Nanobody replacements against an I42 family protease inhibitor

The target is a protease inhibitor I42 family protein from Micrococcaceae, possibly one domain of it: MINVVAGEMFTVDFRATPSTGYQWSVTGIPDAVELVENRFVPDGPAADPAPRAGAGGTHTFTFLANHNGRIVLHFELKRVWEETGIDHRDVAVTIG

The starting nanobody, numbered sequentially along its chain: QVQLQESGGGLVQAGGSLRLSCAASGSISSRNAMGWYRQAPGKQREFVAISNPRYTYYAGSVKGRFTISRDNAKNTVYLQMNSLEPEDTAVYYCNVYEERDFYWGQGTQVTVSA

Co-folded model of the target and the binder:
């Protein structure tokens, strides 16, 4: 559960490993929020759990809360051409 | 937490077969996605195969020649590689999607000679 005030920004973070082809995405963004940034920051060398594998990191979605309300953001981890993902996460947000 | 160890790589002539194994040191749910990837020298890692409860999927270049399988009692995933070609030469890595992240093995070398 995320609690924010209208006019504030908030983030949702995920572990990501781009070399697998799996990407987090969000669908059906309600009008109460706006996606303003979507970026990936790789781990540093000390945080790489599999040095021979492609580096993992953190994928951050940044939203602007536009209007009071309660919403749910739906995220899915999938490859672009596959119909279903291997993970999902629903994030409840209260804007007040 | 999960540690993966690949084995079964080696040198083989074109047309030959190898069976790769990937043993996990911790418990792995049968519901978790497990996969195989490979990386040739100077190239980016590429997808080979993945198995999860809903489907098994292969890269087009290996479909029909490679088979992924699992033995949950042994915490092991396999890659049966048939009709090997020189372009299959690479370090092969297994992985598992667990605790919302991917965990990788150390890799095993497969070399296919003409």
């Amino acid at each position: 559960m995320i609690n924010v005030v209208a006019g504030e920004m908030f983030t949702v973070d995920f572990r990501a490993t781009p070399s697998t082809g799996y990407q987090w995405s969000v669908t059906g963004i309600p009008d109460a929020v706006e996606l303003v940034e979507n970026r990936f920051v790789p781990d540093g060398p000390a945080a790489d759990p599999a040095p021979r594998a492609g580096a993992g990191g953190t994928h951050t979605f940044t939203f602007l809360a536009n209007h009071n309300g309660r919403i749910v953001l739906h995220f899915e981890l999938k490859r672009v051409w596959e119909e279903t993902g291997i993970d999902h996460r629903d994030v409840a947000v209260t804007i007040g | 937490q999960v540690q993966l160890q690949e084995s079964g790589g080696g040198l083989v002539q074109a047309g030959g077969s190898l069976r790769l194994s990937c043993a996990a040191s911790g418990s792995i749910s049968s519901r978790n996605a497990m996969g195989w990837y490979r990386q040739a020298p100077g190239k980016q890692r590429e997808f080979v195969a993945i198995s999860n409860p809903r489907y098994t999927y292969y890269a087009g270049s290996v479909k029909g020649r490679f088979t992924i399988s699992r033995d949950n009692a042994k915490n092991t995933v396999y890659l049966q590689m048939n009709s090997l070609e020189p372009e299959d030469t690479a370090v092969y890595y297994c992985n598992v999607y667990e605790e919302r992240d991917f965990y990788w093995g150390q890799g095993t070398q497969v070399t296919v000679s003409a």

All structures and binding effects here come from computation, not measurement.

1. Problem: The binder's R54, in CDR2, grazes target T84. Estimate whether R to Y at position 54 improves, impairs or maintains predicted binding. Solution: Likely impairs. The candidate has no reliable pose, which so faint a contact does not explain. The starting sequence remains the working design.

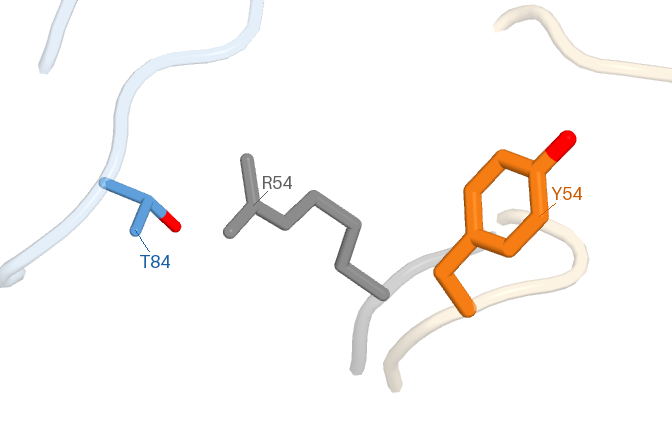
R to Y at position 54, overlaid on the earlier pose near T84, with the old side chain gray, the new one orange and target residues blue. Dashes in these pictures mark polar contacts in a single prediction; the discussion ignores those that don't recur across predictions.

2. Problem: N52, also in CDR2, brushes target I86. What's the verdict on N to V at position 52? Solution: Favourable: predicted binding improves. V52 lightly touches target Y22 as well as I86, and a nonpolar side chain probably suits these neighbours better than an amide. This becomes the working design.

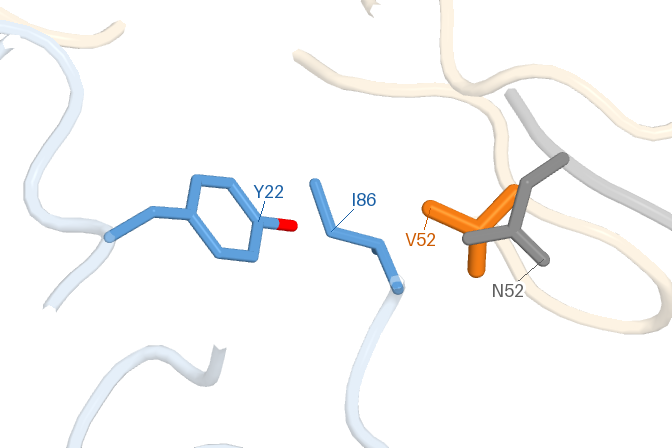
N to V at position 52, with target Y22 and I86.

3. Problem: Y57 of CDR2 rests against target E82. Rate Y to D at position 57 as a modification to binding. Solution: Very harmful, most likely. No dependable pose emerges. Aspartate offers less packing surface and brings a negative charge that E82 may repel. Y57 stays.

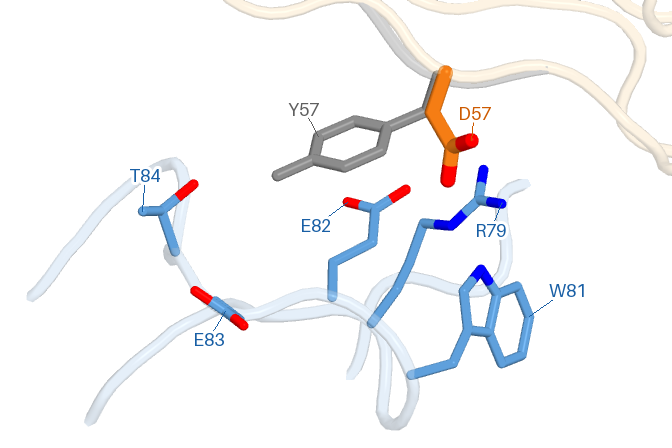
Y to D at position 57, overlaid on the earlier pose near target R79, W81, E82, E83 and T84.

4. Problem: D101, in CDR3, packs against target R15 and forms a salt bridge with it. Give a verdict on D to K at position 101: tighter, looser or the same binding? Solution: Much looser, by prediction, and the pose is uncertain. Lysine presumably turns an attraction into a repulsion between positive charges. D101 stays.

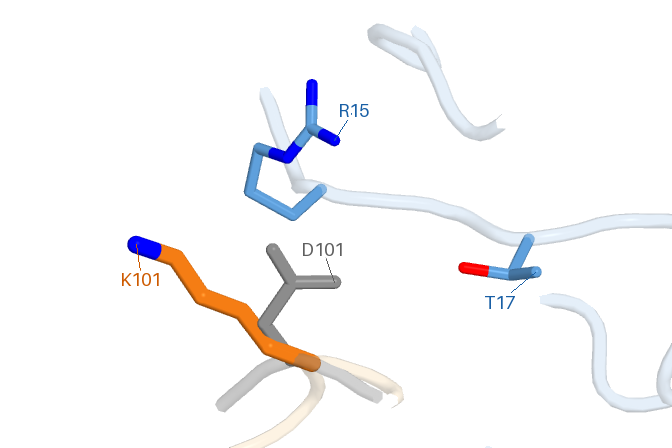
D to K at position 101, overlaid on the earlier pose near target R15 and T17.

5. Problem: In CDR3, R100 makes a salt bridge with target D87, hydrogen-bonds to the H88 backbone and leans on R89. The binder's F102 packs against target T17, T20, Y22 and I86. Estimate the effect of R to K at position 100 together with F to K at position 102. Solution: Likely impairs binding severely, leaving no trustworthy pose. Lysine keeps arginine's charge with fewer hydrogen-bond donors, and puts a charge where the phenyl ring packs. Either could be responsible, and both are dropped.

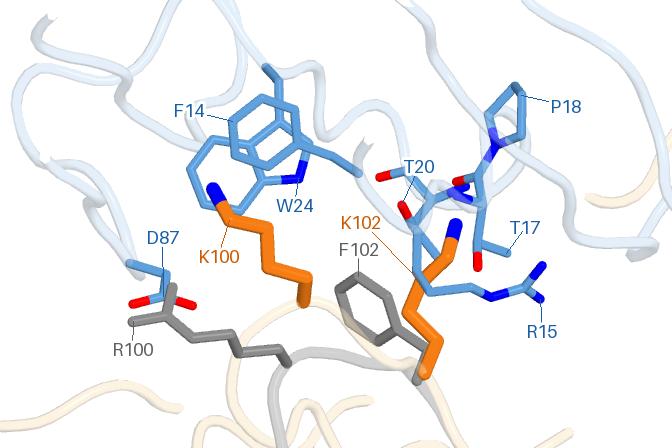
Lysines at positions 100 and 102, overlaid on the earlier pose near target residues including R15, T17, T20 and D87.

6. Problem: F102 sits among target T17, T20, Y22 and I86. What's the verdict on F to W at position 102? Solution: Strongly unfavourable, with much weaker predicted binding. The candidate cannot be placed reliably. Tryptophan is still aromatic, but its double ring may be too large for the space. F102 stays.

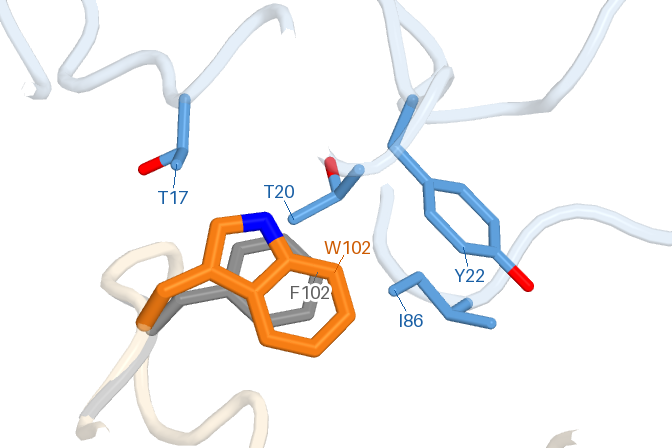
F to W at position 102, overlaid on the earlier pose near target T17, T20, Y22 and I86.

7. Problem: I50 of CDR2 lies against target Y22. Rate I to D at position 50. Solution: Beneficial, most likely. D50 hydrogen-bonds to Y22 and forms a salt bridge with target R79. The binder's framework Y37 also trades a hydrogen bond to the target's T20 backbone for one to R79. The carboxylate seems to satisfy polar groups that isoleucine cannot, and it joins the working design.

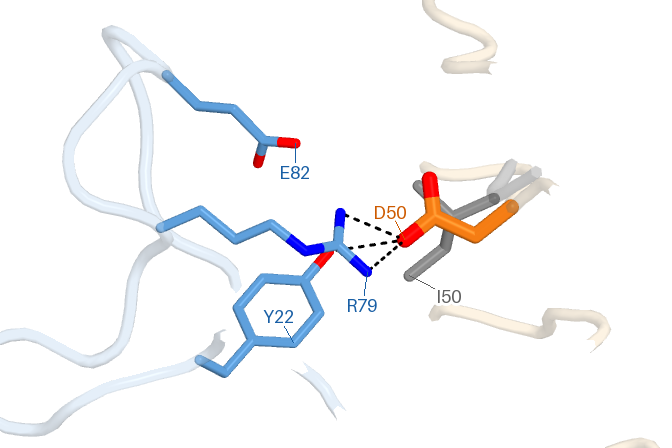
I to D at position 50, with target Y22, R79 and E82.

8. Problem: D50 now bonds with target Y22 and R79, while N95 of CDR3 just reaches target T20. Give a verdict on D to Q at position 50 plus N to M at position 95: tighter, looser or the same? Solution: Far looser in the model, with no settled pose. Glutamine cannot form the salt bridge, and methionine may crowd T20, but their effects cannot be separated. Neither is kept.

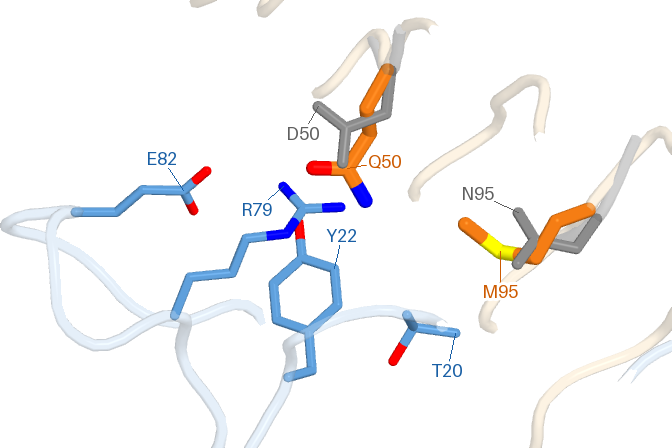
D to Q at position 50 and N to M at position 95, overlaid on the earlier pose near target T20, Y22, R79 and E82.

9. Problem: Y97 of CDR3 packs against target L77, I86 and D87, and hydrogen-bonds to D87. Estimate whether Y to D at position 97 improves, impairs or maintains binding. Solution: Likely impairs, and greatly. No credible pose is found. Aspartate probably leaves the two hydrophobic residues poorly covered while repelling D87. Y97 stays.

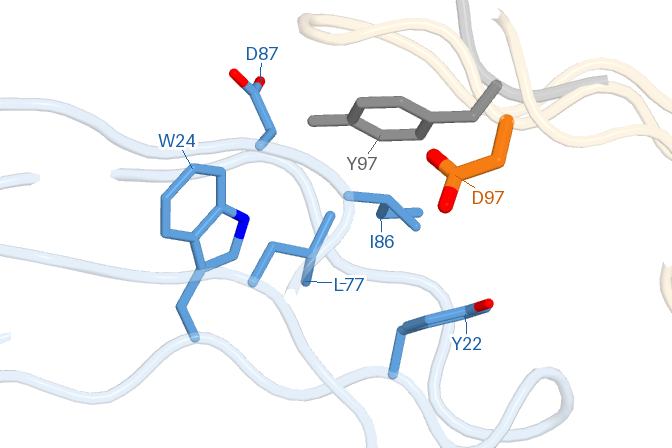
Y to D at position 97, overlaid on the earlier pose near target Y22, W24, L77, I86 and D87.

10. Problem: D101 has both packing and a salt bridge with target R15. What's the verdict on D to E at position 101? Solution: Unfavourable, with weaker predicted binding. E101 keeps the salt bridge but loses the packing, suggesting that length matters as well as charge. The working design is unchanged.

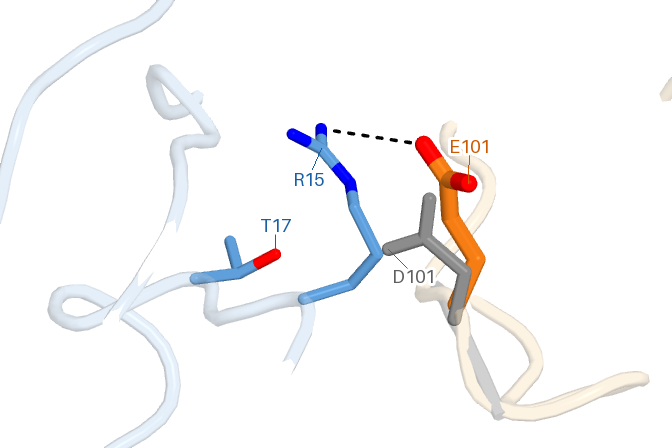
D to E at position 101, with target R15 and T17.

11. Problem: The ring of F102 contacts target T17, T20, Y22 and I86. Rate F to N at position 102. Solution: Very harmful, most likely, and the pose is unreliable. A small polar amide probably cannot replace the ring's broad nonpolar surface. The replacement is discarded.

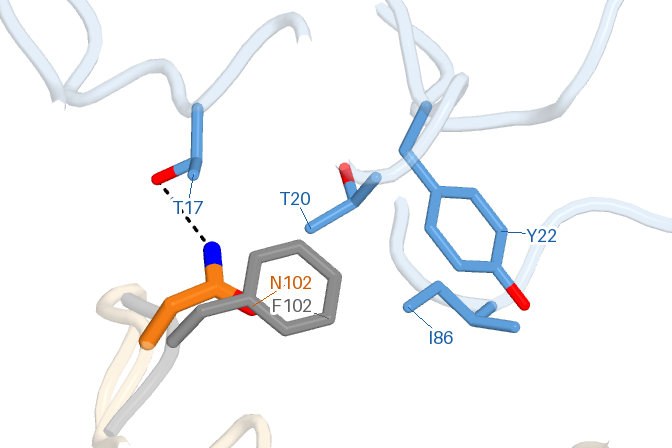
F to N at position 102, with target T17, T20, Y22 and I86.

12. Problem: A33 of CDR1 packs against target I86, and Y57 of CDR2 against target E82. Give a verdict on A to P at position 33 with Y to I at position 57: tighter, looser or the same? Solution: Tighter, as modelled. Each new residue keeps its predecessor's partner, so the contacts do not explain the gain. Proline may stiffen CDR1, though neither replacement can be credited alone. Position 57 evidently can do without a ring. Both enter the working design.

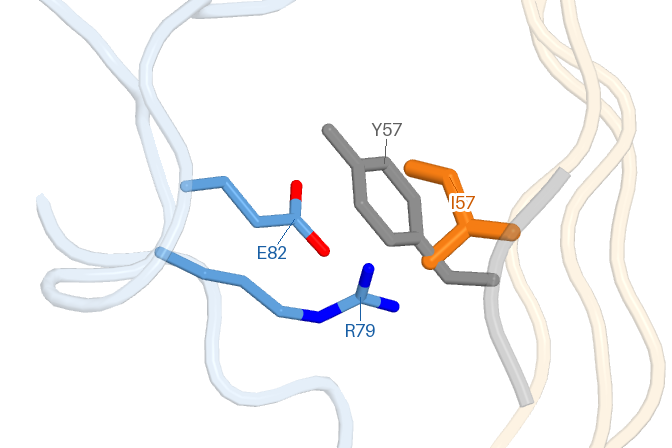
Y to I at position 57, with target R79 and E82.

13. Problem: Y97 covers target L77, I86 and D87 and hydrogen-bonds to the last, while F102 meets target T20, Y22 and I86. Estimate the effect of Y to M at position 97 with F to S at position 102. Solution: Likely impairs binding badly, and no convincing pose remains. Removing both rings around I86 plausibly hollows out the interface, although each one's share is unknown. Both aromatics stay.

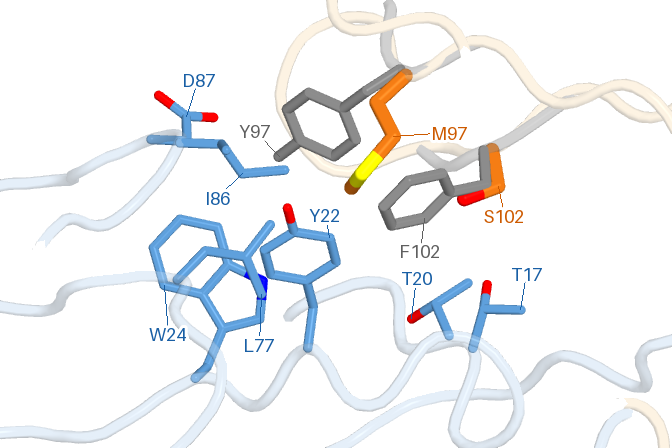
Y to M at position 97 and F to S at position 102, overlaid on the earlier pose near target residues including T20, Y22, L77, I86 and D87.

14. Problem: D101 lies against target R15, pairing with its charge. What's the verdict on D to Q at position 101? Solution: Strongly unfavourable, with far weaker computed binding. Q101, neutral and longer, holds no lasting contact with the target. The binder's R100 gains packing on target W24, and its W104 on target A53, but these apparently cannot make up for losing R15. D101 stays.

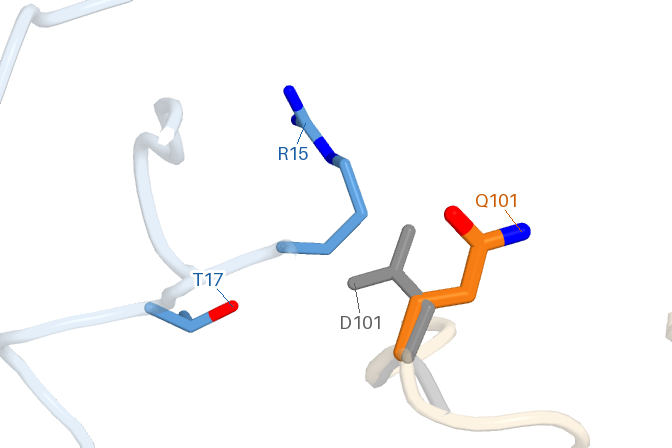
D to Q at position 101, with target R15 and T17.

15. Problem: In the working design's CDR2, R54 has no persistent target contact and Y55 only skims target T84. Rate R to Y at position 54 combined with Y to G at position 55. Solution: Beneficial, most likely. Y54 packs against T84 and hydrogen-bonds to its backbone, while G55 makes no regular contact. The same tyrosine fares worse in candidate 1, so glycine may give it the room or backbone freedom it needs. Other replacements made in between could also matter. Both are carried forward.

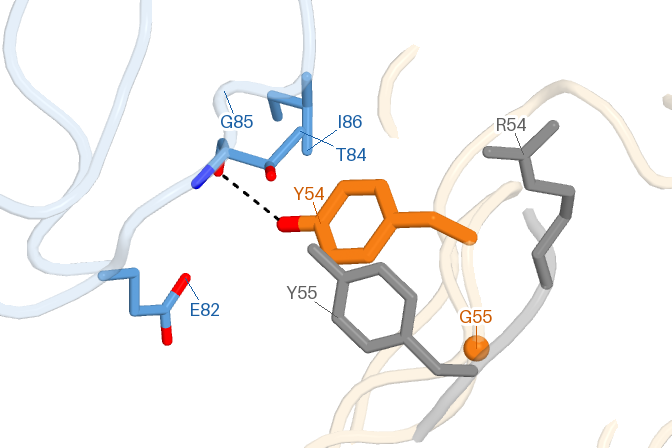
R to Y at position 54 and Y to G at position 55, with target E82, T84, G85 and I86.

16. Problem: D101 still packs and forms its salt bridge with target R15. Give a verdict on D to N at position 101: tighter, looser or the same? Solution: Looser, by prediction. N101 keeps the packing without the salt bridge. Since asparagine is nearly the same shape, the missing charge is the probable cause. The candidate is set aside.

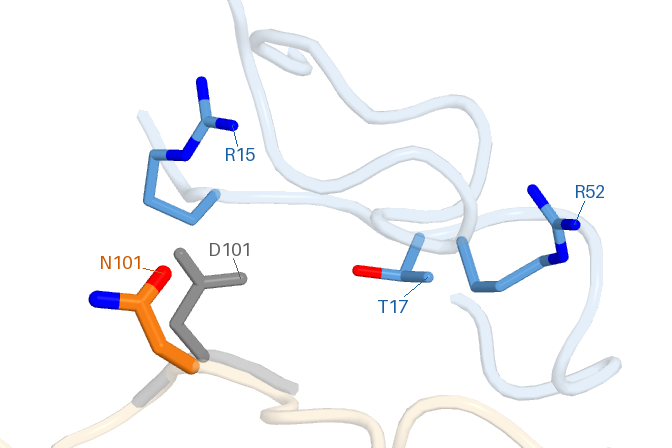
D to N at position 101, with target R15, T17 and R52.

17. Problem: F102 nestles against target T17, T20, Y22 and I86. Estimate whether F to Y at position 102 improves, impairs or maintains binding. Solution: Likely impairs. Y102 retains T17 and T20 but loses Y22 and I86. The added hydroxyl may push the ring out of its seat. F102 stays.

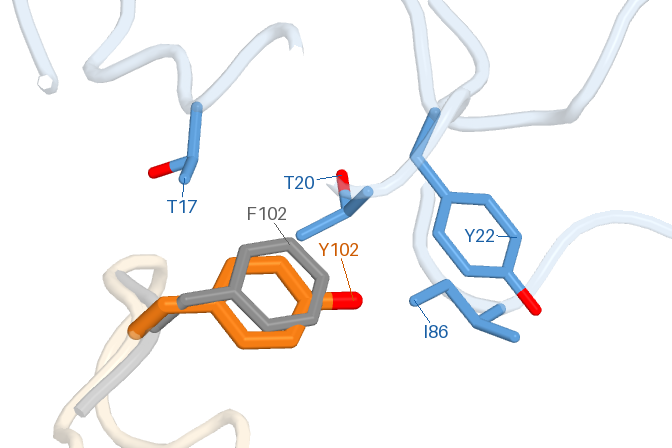
F to Y at position 102, with target T17, T20, Y22 and I86.

18. Problem: D101 meets target R15 through packing and opposite charge. What's the verdict on D to V at position 101? Solution: Unfavourable, with weaker modelled binding. V101 only grazes R15, while the binder's R100 picks up target W24. Losing the salt bridge is again the likely cost, though the contacts leave unclear why glutamine suffers so much more. The working design stands.

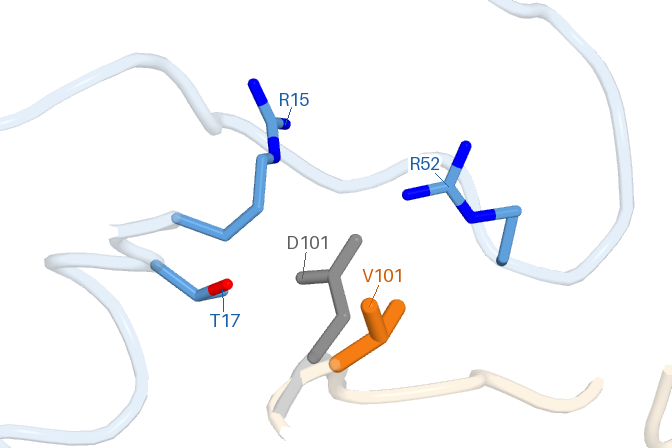
D to V at position 101, with target R15, T17 and R52.

19. Problem: F102 fills the space between target T17, T20, Y22 and I86. Rate F to H at position 102. Solution: Very harmful, most likely, with no secure pose. Histidine is flat but smaller and more polar, so the site appears to need hydrophobicity as well as a ring. F102 is retained.

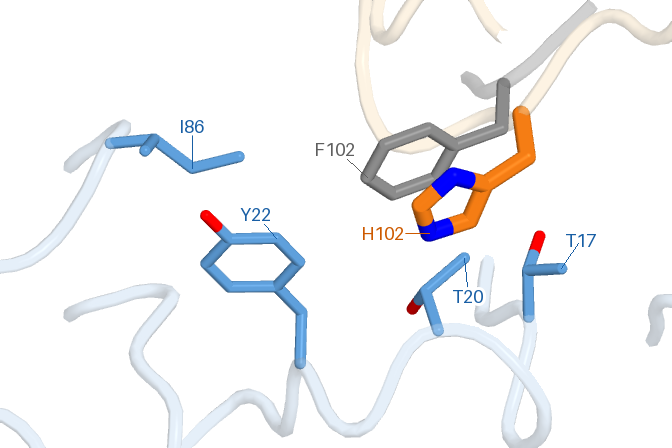
F to H at position 102, overlaid on the earlier pose near target T17, T20, Y22 and I86.

The best design overall is candidate 15, carrying P33, D50, V52, Y54, G55 and I57. Its interface is modelled with confidence, and it is predicted to bind far better than the starting nanobody.

Its sequence: QVQLQESGGGLVQAGGSLRLSCAASGSISSRNPMGWYRQAPGKQREFVADSVPYGTIYAGSVKGRFTISRDNAKNTVYLQMNSLEPEDTAVYYCNVYEERDFYWGQGTQVTVSA

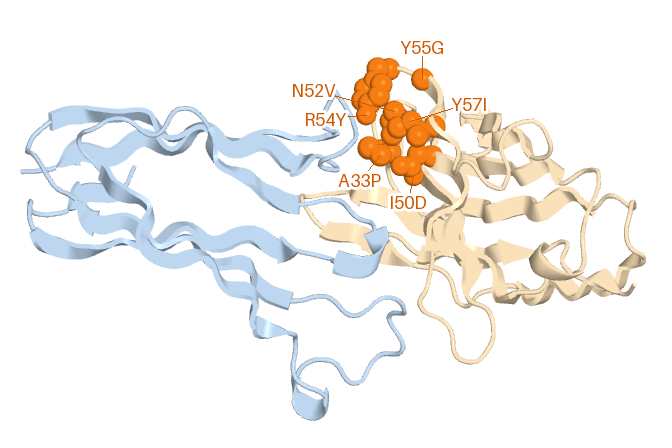
The final complex, with the target pale blue, the binder pale orange and side chains that differ from the start as orange spheres.

What does this target want from a binder? The predictions favour nonpolar packing around target I86 and Y22. Binder F102 is central, and larger or more polar side chains there all fare worse. Y97 covers target L77 and I86 while bonding to D87, and P33 and V52 also pack against I86.

Around that patch, the predictions favour complementary charges: binder D50 for target R79 and Y22, D101 for target R15, and R100 for target D87, though R100 is never replaced alone. Position 101 appears to need an acid that is also short.

In CDR2, they favour Y54 against target T84 when accompanied by G55, and an uncharged packing residue at position 57 beside target E82. Framework Y37, R45, F47, Y93 and W104 complete the modelled interface, chiefly around target T20, A53 and R79, but their alternatives are untested. The predictions argue against placing acids beside target E82 or D87, a positive charge beside target R15, or anything tried other than phenylalanine at binder position 102.